Swapping residues in an antibody Fv against a bacterial HTH HARE-type domain-containing protein

The target is a bacterial HTH HARE-type domain-containing protein, with the sequence: MENQQEIILKTLEILLEIQLSSVKKALGKDVSKSNIIRRKSVKRKSMIEYCVQILTGEQGPLHVDKLVNILEERFGRVTDRDPLSSALAKKAKQGLLVRRVSPAMFEILS

The starting Fv, numbered sequentially along each chain, is: VH: QVQLQQSGTELKKPGASVKISCKATGYTFTKYAIEWIKQRPGHGLEWIGEILIRSGYTNYNENFKGKATFTANTSSNTVYMQLSSLTSEDSAVYYCARYHNDAPLAYWGQGTLVTVSA VL: DIVMTQSQKFMSTSVGDRVSVTCKASQNVNDFLAWYQEKPGQSPKTLIYSASNRFSGVPDRFTGSASGTDFTLTITNVQSEDLAEYFCQQYLSFPYTFGGGTKLEIK

Predicted structure:
């Protein structure tokens, strides 16, 4: 079972911070350095960045179906095959990050 | 609450093998990889490898190929690491750990001490 | 293998101080860099992932930053409970590798 109580409590914390910021603004206080600003500093990696990580560890190309499986099993990221394949093919056509070996087969660009 | 509960201390002789368990609770066992780490005083931390539970896909540090073997039992939500042909170099604390999002070792087990001596 | 170097093996500081633990990667790891805290008698605990993201429940006095292959864990307003060993780890490329650790002592 995932840590649902922690997720719920963190969601409540964010909501309470937003409410506090609104009250501070209504009272004429400076909210520019509130906890809400701190929350925006968290950056999530893109699916392409995760694919680079996966392909960097491989000795040879992987089929996009395997990339989809590893994205979920290693990183907990669920993605659709076709949008991922299209994004990887676009990067490969641009000569960036990956190369396309055959249809739906990608490897790291050394 | 995600928890990784490891089996207890092992005292072994050279040439024996040992099997360390890592029981996972608080999440869907098959959704996340389990990583294994070795800690020796004076030698720091070493990544042994990982097992992706649903597929059974494994990745081993080259230094541990032939030494370590990962298996999983989805009925008991438990991952195992077997260490073969033990030597004094295998005396260490061994940890299992789990990914959370893009944090690779987000949750750690309590560690299992293995001591190999004649 | 990518070598992670923590050049300071020991650091000593006082409660309320600011301290920085450094880590250098032998090659580009992008932002696939994590920091761990190991307190005496306890398992390691994740502090930072993706070079600068705090893990859940980590106080905001811990911050991670990066410049190229140089990575820094900064602890402000050091507390007595920060007595620990701190490790960096890269997770871009197999095998994942750790720094040698930095022991922080609190006066």

All structures and changes in binding described here are computational predictions, not experimental observations.

The first round tries L:F32Y in CDR-L1, and it ranks worse than the starting design. (L: and H: mark the antibody's light and heavy chains; target residues have no prefix.) The phenylalanine lies against K45 and Q53. Tyrosine keeps the Q53 contact and hydrogen-bonds to K45, but the pose moves, and L:N53, L:Y91 and L:L92 lose contacts with K43 or Q53. The new bond probably does not repay that disruption. The starting design remains the parent, the best so far, on which the next swap is made.

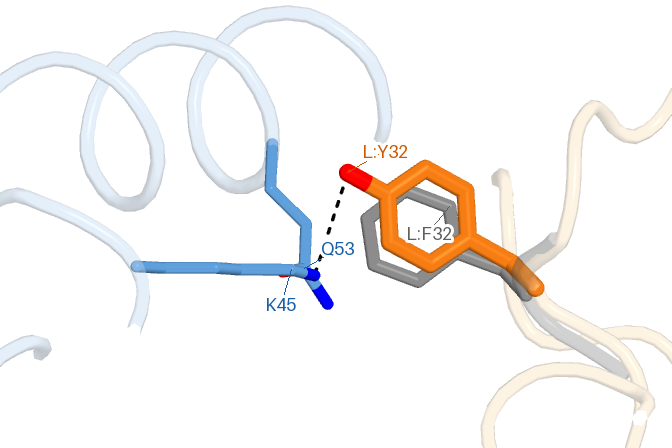
L:F32Y beside K45 and Q53, with the old side chain in gray (overlaid on the new pose), the new one in orange and target residues in blue. The close-ups each come from a single predicted structure, whose polar contacts are dashed; the discussion ignores those that don't recur across predictions.

Next comes H:L52I + H:I53T in CDR-H2, a pair that is expected to hurt. Leucine at H:52 rests on both I70 and E73 in a target helix, whereas isoleucine, which branches closer to the backbone, reaches only E73. H:53 loses its faint touch on E73, and H:S55 loses a hydrogen bond to it. Poorer coverage of the helix is a plausible cause, though either swap could be responsible.

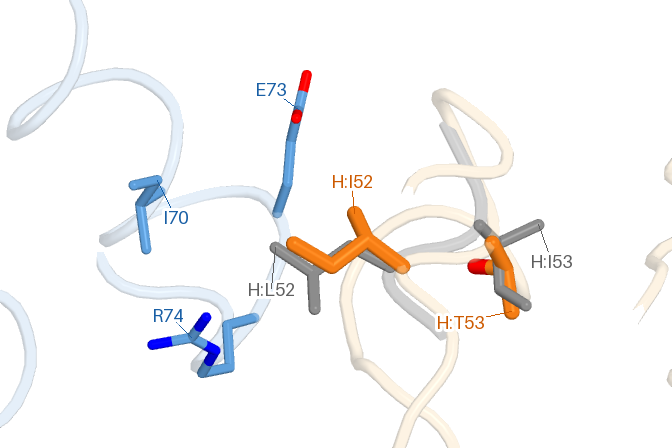
H:L52I + H:I53T, shown with I70, E73 and R74.

With H:D102E in CDR-H3, the design ranks better. Aspartate sits against K45 and Y50 and hydrogen-bonds to Y50. Glutamate, one methylene longer, stays against Y50 and reaches the loop residue R77, forming a salt bridge. The pose adjusts, bringing L:F32 onto Y50 too. The extra reach seems to deliver the negative charge to a suitable partner, and this design becomes the parent.

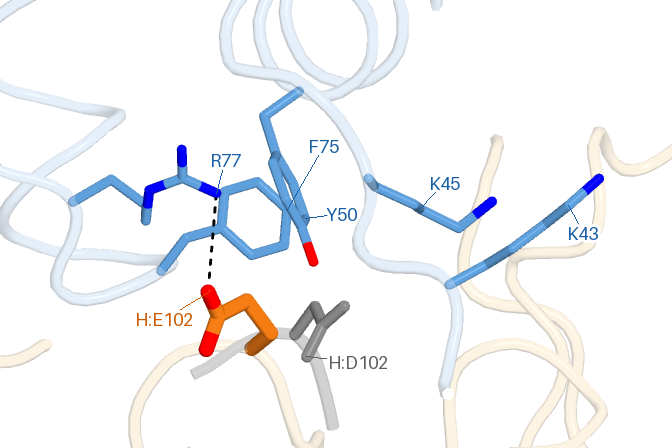
H:D102E among K43, K45, Y50, F75 and R77.

At the same position, H:E102K is expected to give a far weaker binder. The model can no longer place the antibody confidently, so there are no new contacts to read. Lysine cannot replace the salt bridge to R77 and would bring positive charge to an already basic patch, making repulsion the likely explanation. Glutamate stays.

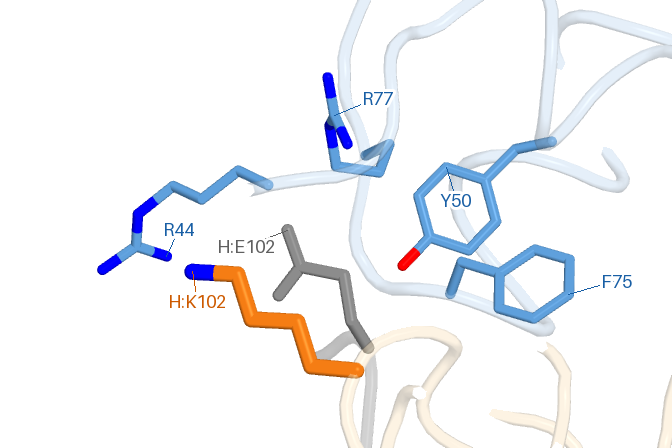
H:E102K overlaid on the parent's pose, near R44, Y50, F75 and R77.

L:N53D, in CDR-L2, ranks lower than the parent. Asparagine leans on V42 and hydrogen-bonds to the backbone of K43, while aspartate only grazes K43. The two side chains have nearly the same shape, but aspartate cannot donate a hydrogen bond and is costlier to shield from water. Either difference could matter here, even with lysines nearby.

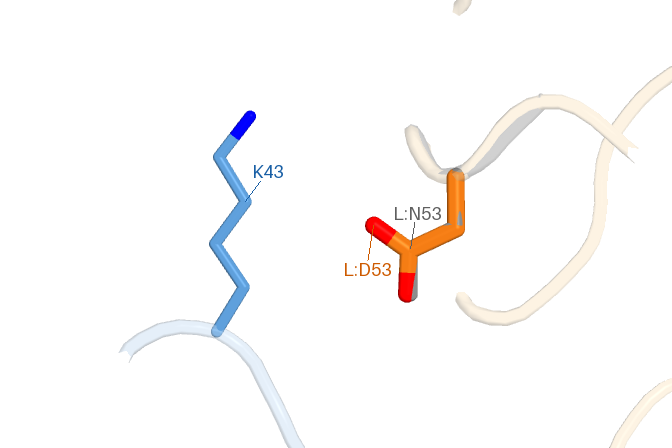
L:N53D next to K43, with the parent overlaid on the new pose.

The following round makes H:N59Y in CDR-H2, and this is expected to help. Asparagine has only a marginal contact with R74. Tyrosine extends to E58, lying against it and forming a hydrogen bond, while H:Y57 gives up its own bond to that residue. L:F94 also settles against R74. Since the E58 bond merely changes hands, the benefit may come from the added packing. The swap joins the parent.

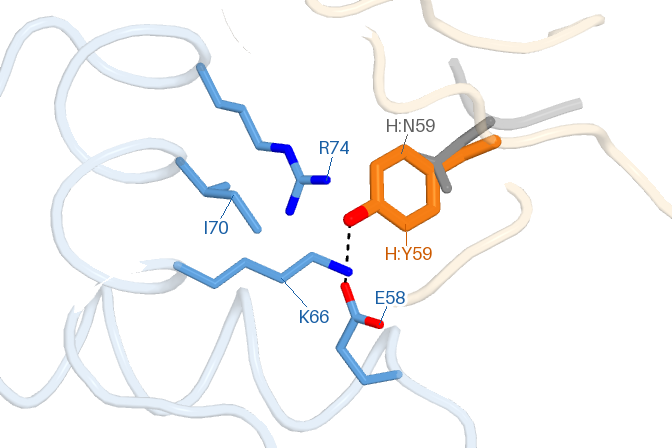
H:N59Y with E58, K66, I70 and R74.

The pair H:E50D + H:S55H, both in CDR-H2, ranks far worse. The shorter acid at H:50 keeps the salt bridge to R74. Histidine at H:55 still hydrogen-bonds to E73, adds a bond to N69 and lies against both. However, H:Y59 loses its hold on E58, and H:R54 no longer rests on E73. Local gains apparently come at the neighbors' expense, although the two swaps cannot be judged separately.

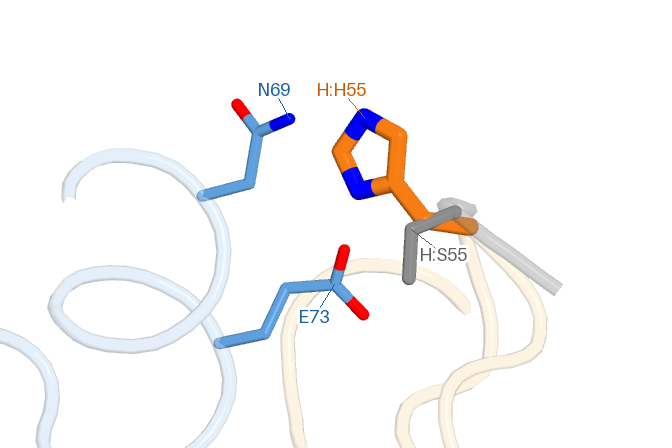
H:S55H beside N69 and E73.

L:N30L in CDR-L1 ranks about the same as the parent. The backbone-mediated hydrogen bond between L:N30 and K45 disappears, but L:D31 picks up a similar one, and the leucine just brushes V52. A neighbor can apparently cover for this position. With nothing gained, the parent keeps asparagine.

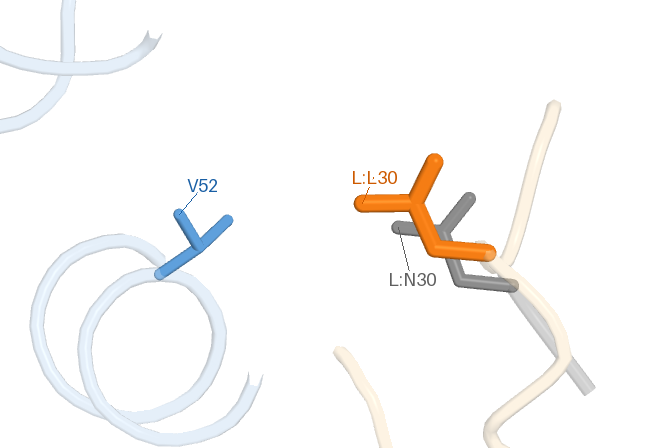
L:N30L near V52.

In CDR-L3, L:S93L is expected to hurt greatly. Serine hardly reaches T56, and leucine makes real contact with it. Yet the adjacent L:F94 comes off G57, and the K45 contact passes from L:N30 to L:D31. The larger side chain may unsettle the loop, but the contacts do not fully explain so large a drop.

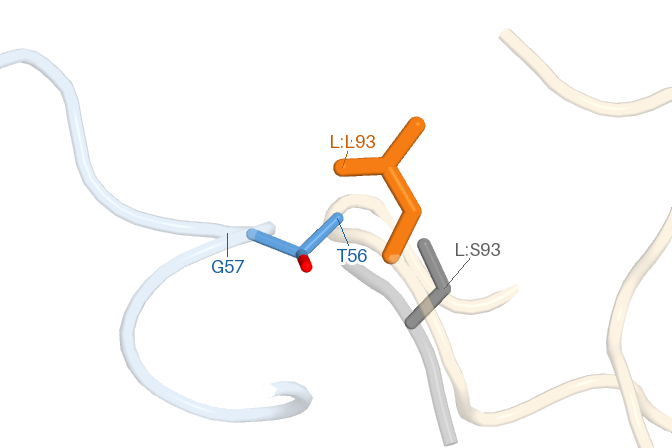
L:S93L with T56 and G57.

Back in CDR-H2, H:L52N ranks far lower. Leucine covers I70 and E73, whereas the asparagine variant yields no reliable pose. Asparagine is similar in size but polar, which suggests that this spot needs a nonpolar surface to lay against I70 and the carbon stem of E73. Leucine is retained.

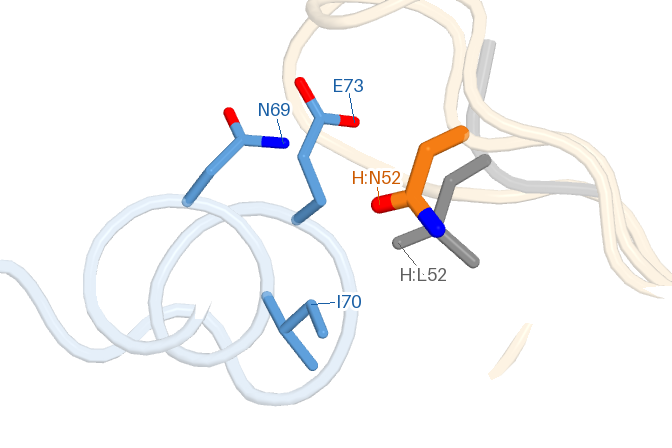
H:L52N with N69, I70 and E73.

L:F32Y returns, now on the parent carrying H:N59Y + H:D102E, and is expected to make a much weaker binder. Here phenylalanine contacts K45, Y50 and Q53; tyrosine keeps only Q53. The pose moves again, separating H:Y57 from I70, breaking the bond from H:Y59 to E58 and bringing H:E50 close to the like-charged E58. Both attempts suggest that the hydroxyl cannot be accommodated without repositioning the antibody.

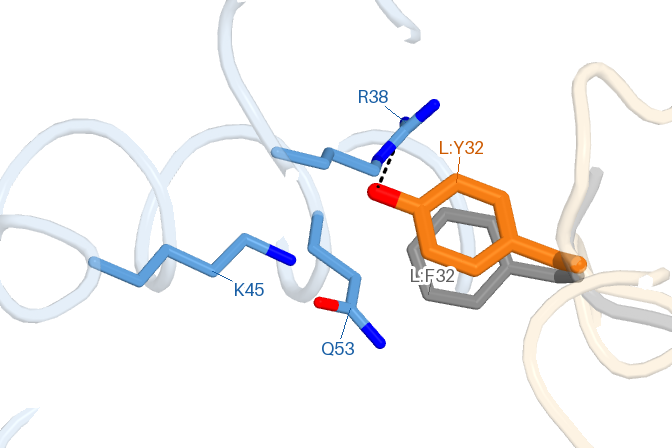
L:F32Y with R38, K45 and Q53, the parent overlaid on the new pose.

Combining CDR-H1 and CDR-H2 swaps, H:Y32H + H:L52F ranks higher than the parent. H:32 only skims E73 with either side chain. Phenylalanine at H:52 keeps leucine's contacts with I70 and E73 and extends over R74. Nearby, H:Y57 engages N69 and H:Y59 hydrogen-bonds to K66, although H:I53 and H:R54 lose backbone bonds to E73. The broad ring is an appealing explanation, but neither swap is tested alone. Both are carried forward.

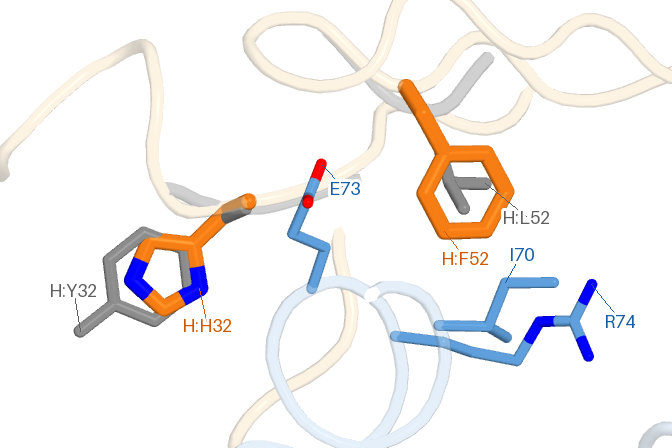
H:Y32H + H:L52F, shown with I70, E73 and R74.

H:E50R + L:Y96F, in CDR-H2 and CDR-L3, ranks much worse. In the parent, H:E50 forms a salt bridge with R74 and L:Y96 hydrogen-bonds to Q53. The variant has no trustworthy pose. One swap would confront R74 with another arginine, and the other removes a bonding hydroxyl, so either or both could cause the loss.

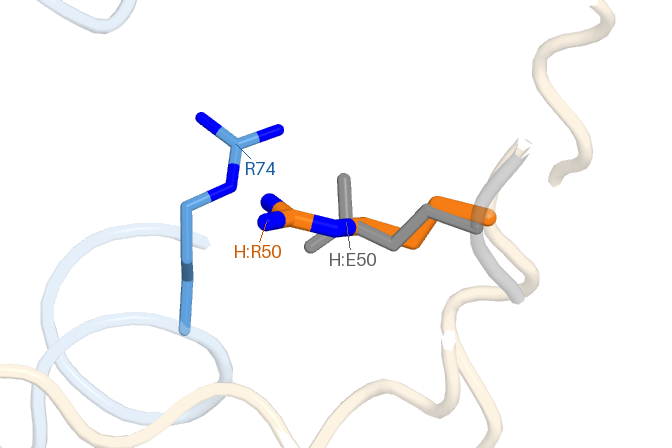
H:E50R near R74, overlaid on the parent's pose.

Lengthening an acid in CDR-L1 with L:D31E is expected to give a weaker binder. Aspartate and glutamate both make only glancing contact with K45, so the extra length finds no firm partner. Meanwhile the pose changes, H:Y57 and H:Y59 leave I70, and H:E102 loses a salt bridge that it makes with R44 in this parent. Those distant losses may explain the result.

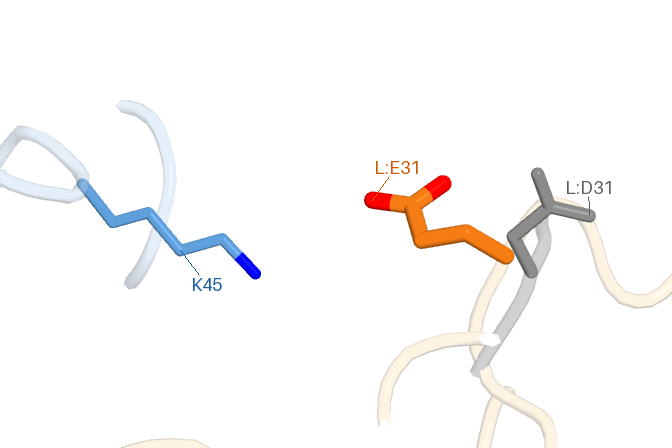
L:D31E beside K45, with the parent overlaid on the new pose.

H:R54H + H:Y99R, in CDR-H2 and CDR-H3, is expected to hurt badly. Arginine at H:54 forms salt bridges with E72 and E73, while histidine offers only a backbone hydrogen bond to E73. At H:99, arginine keeps tyrosine's packing against R74 and F75 and bonds to the R74 backbone. The pair thus removes positive charge from an acidic patch and adds it beside a basic residue. Both changes look unfavorable, but their shares are unknown.

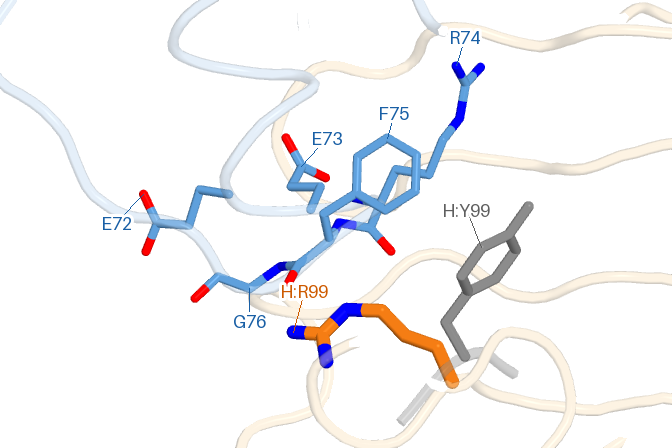
H:Y99R with E72, E73, R74, F75 and G76.

With H:Y59L, the design ranks far below the parent. Tyrosine now hydrogen-bonds to E58 and K66 and lies against E58 and I70. Leucine makes only faint contact with E58 and R74, and H:R54 loses its salt bridge to E73. Since asparagine also does less well here, neither polarity nor greasiness alone seems sufficient. Tyrosine supplies a long ring with a polar tip.

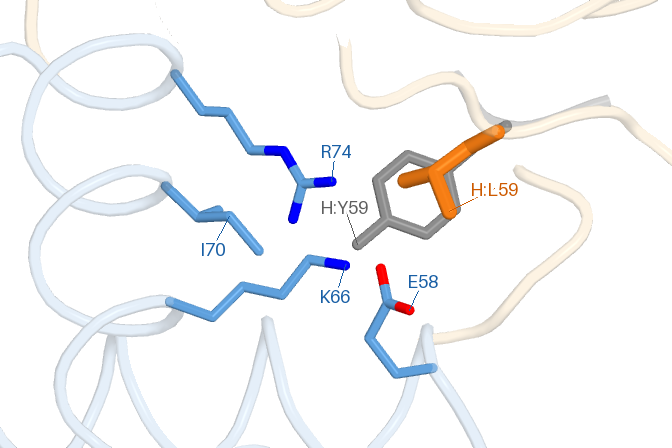
H:Y59L among E58, K66, I70 and R74.

Tried on the current parent, L:S93L again ranks worse, though less severely. Leucine once more turns serine's faint touch on T56 into packing, and L:N30 again loses K45 as L:D31 forms a salt bridge to it. This time L:F94 stays on G57, so its displacement cannot be the whole story. The contacts leave the penalty unexplained, and serine stays.

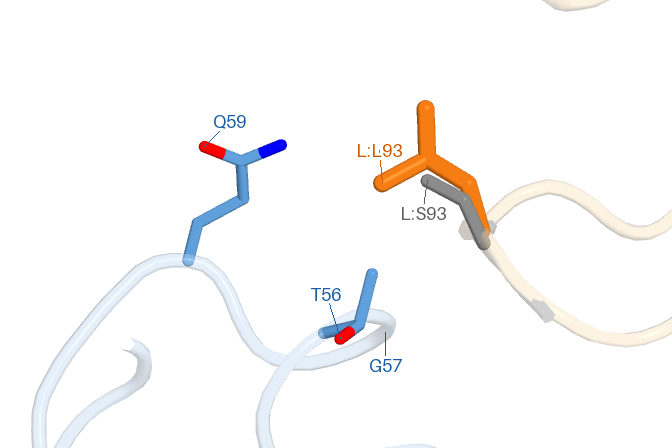
L:S93L with T56, G57 and Q59.

H:F52Y + L:F94A is expected to produce a far weaker binder. Tyrosine at H:52 preserves the packing against I70, E73 and R74 and adds a hydrogen bond to R74, while H:Y59 slips off I70. In CDR-L3, alanine scarcely reaches G57, which phenylalanine covers. Glycine leaves an open surface for a ring to lie on, so losing that ring may be costly, but the new hydroxyl could also be at fault.

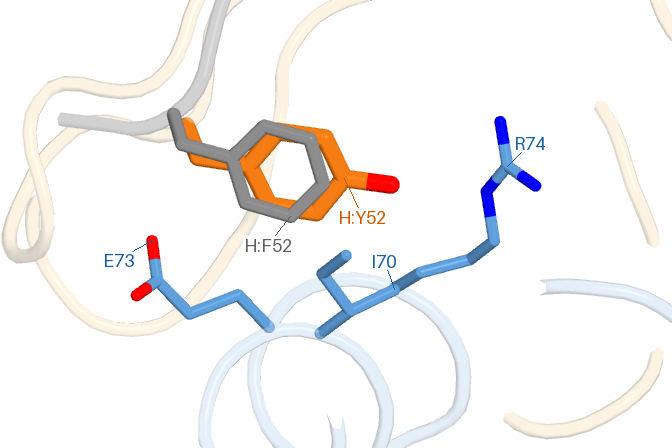
H:F52Y with I70, E73 and R74.

The best design overall carries H:Y32H + H:L52F + H:N59Y + H:D102E, with the light chain unchanged. It ranks far better than the starting design, and its interface is predicted with confidence. Its sequence is: VH: QVQLQQSGTELKKPGASVKISCKATGYTFTKHAIEWIKQRPGHGLEWIGEIFIRSGYTYYNENFKGKATFTANTSSNTVYMQLSSLTSEDSAVYYCARYHNEAPLAYWGQGTLVTVSA VL: DIVMTQSQKFMSTSVGDRVSVTCKASQNVNDFLAWYQEKPGQSPKTLIYSASNRFSGVPDRFTGSASGTDFTLTITNVQSEDLAEYFCQQYLSFPYTFGGGTKLEIK

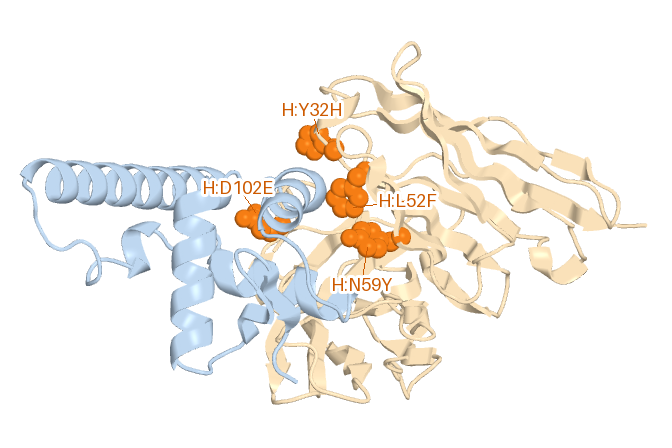
The whole final complex, with the target in pale blue, the antibody in pale orange and the side chains that differ from the start as orange spheres.

For this target, the predictions favor a heavy chain that covers the helical stretch from K66 to F75 with aromatic side chains. H:52 wants a nonpolar residue spanning I70 and E73, and the best design uses phenylalanine, which also reaches R74. H:59 favors tyrosine, bonding to E58 and K66. H:Y57 and H:Y99 complete the covering, while H:A33 and H:S55 hydrogen-bond to E73.

The predictions also favor matched charges. The clearest case is glutamate at H:102, facing R44 and R77. The best design likewise keeps H:E50 opposite R74 and H:R54 opposite E72 and E73, though these positions are changed only in paired swaps.

On the light chain, the favored residues are phenylalanine at L:32 against K45, Y50 and Q53, neutral asparagine at L:53 beside V42 and K43, and serine at L:93. L:F94 on G57 and L:Y96 bonding to Q53 are worth keeping, on the weaker evidence of paired swaps, while L:30 tolerates leucine.

The changes to avoid, according to the predictions, are positive charge at H:102, a small polar residue at H:52, leucine at H:59 or L:93, a hydroxyl on the ring at L:32, an acid at L:53 and a longer acid at L:31. A new contact at the swapped position counts for little unless the rest of the interface keeps its fit.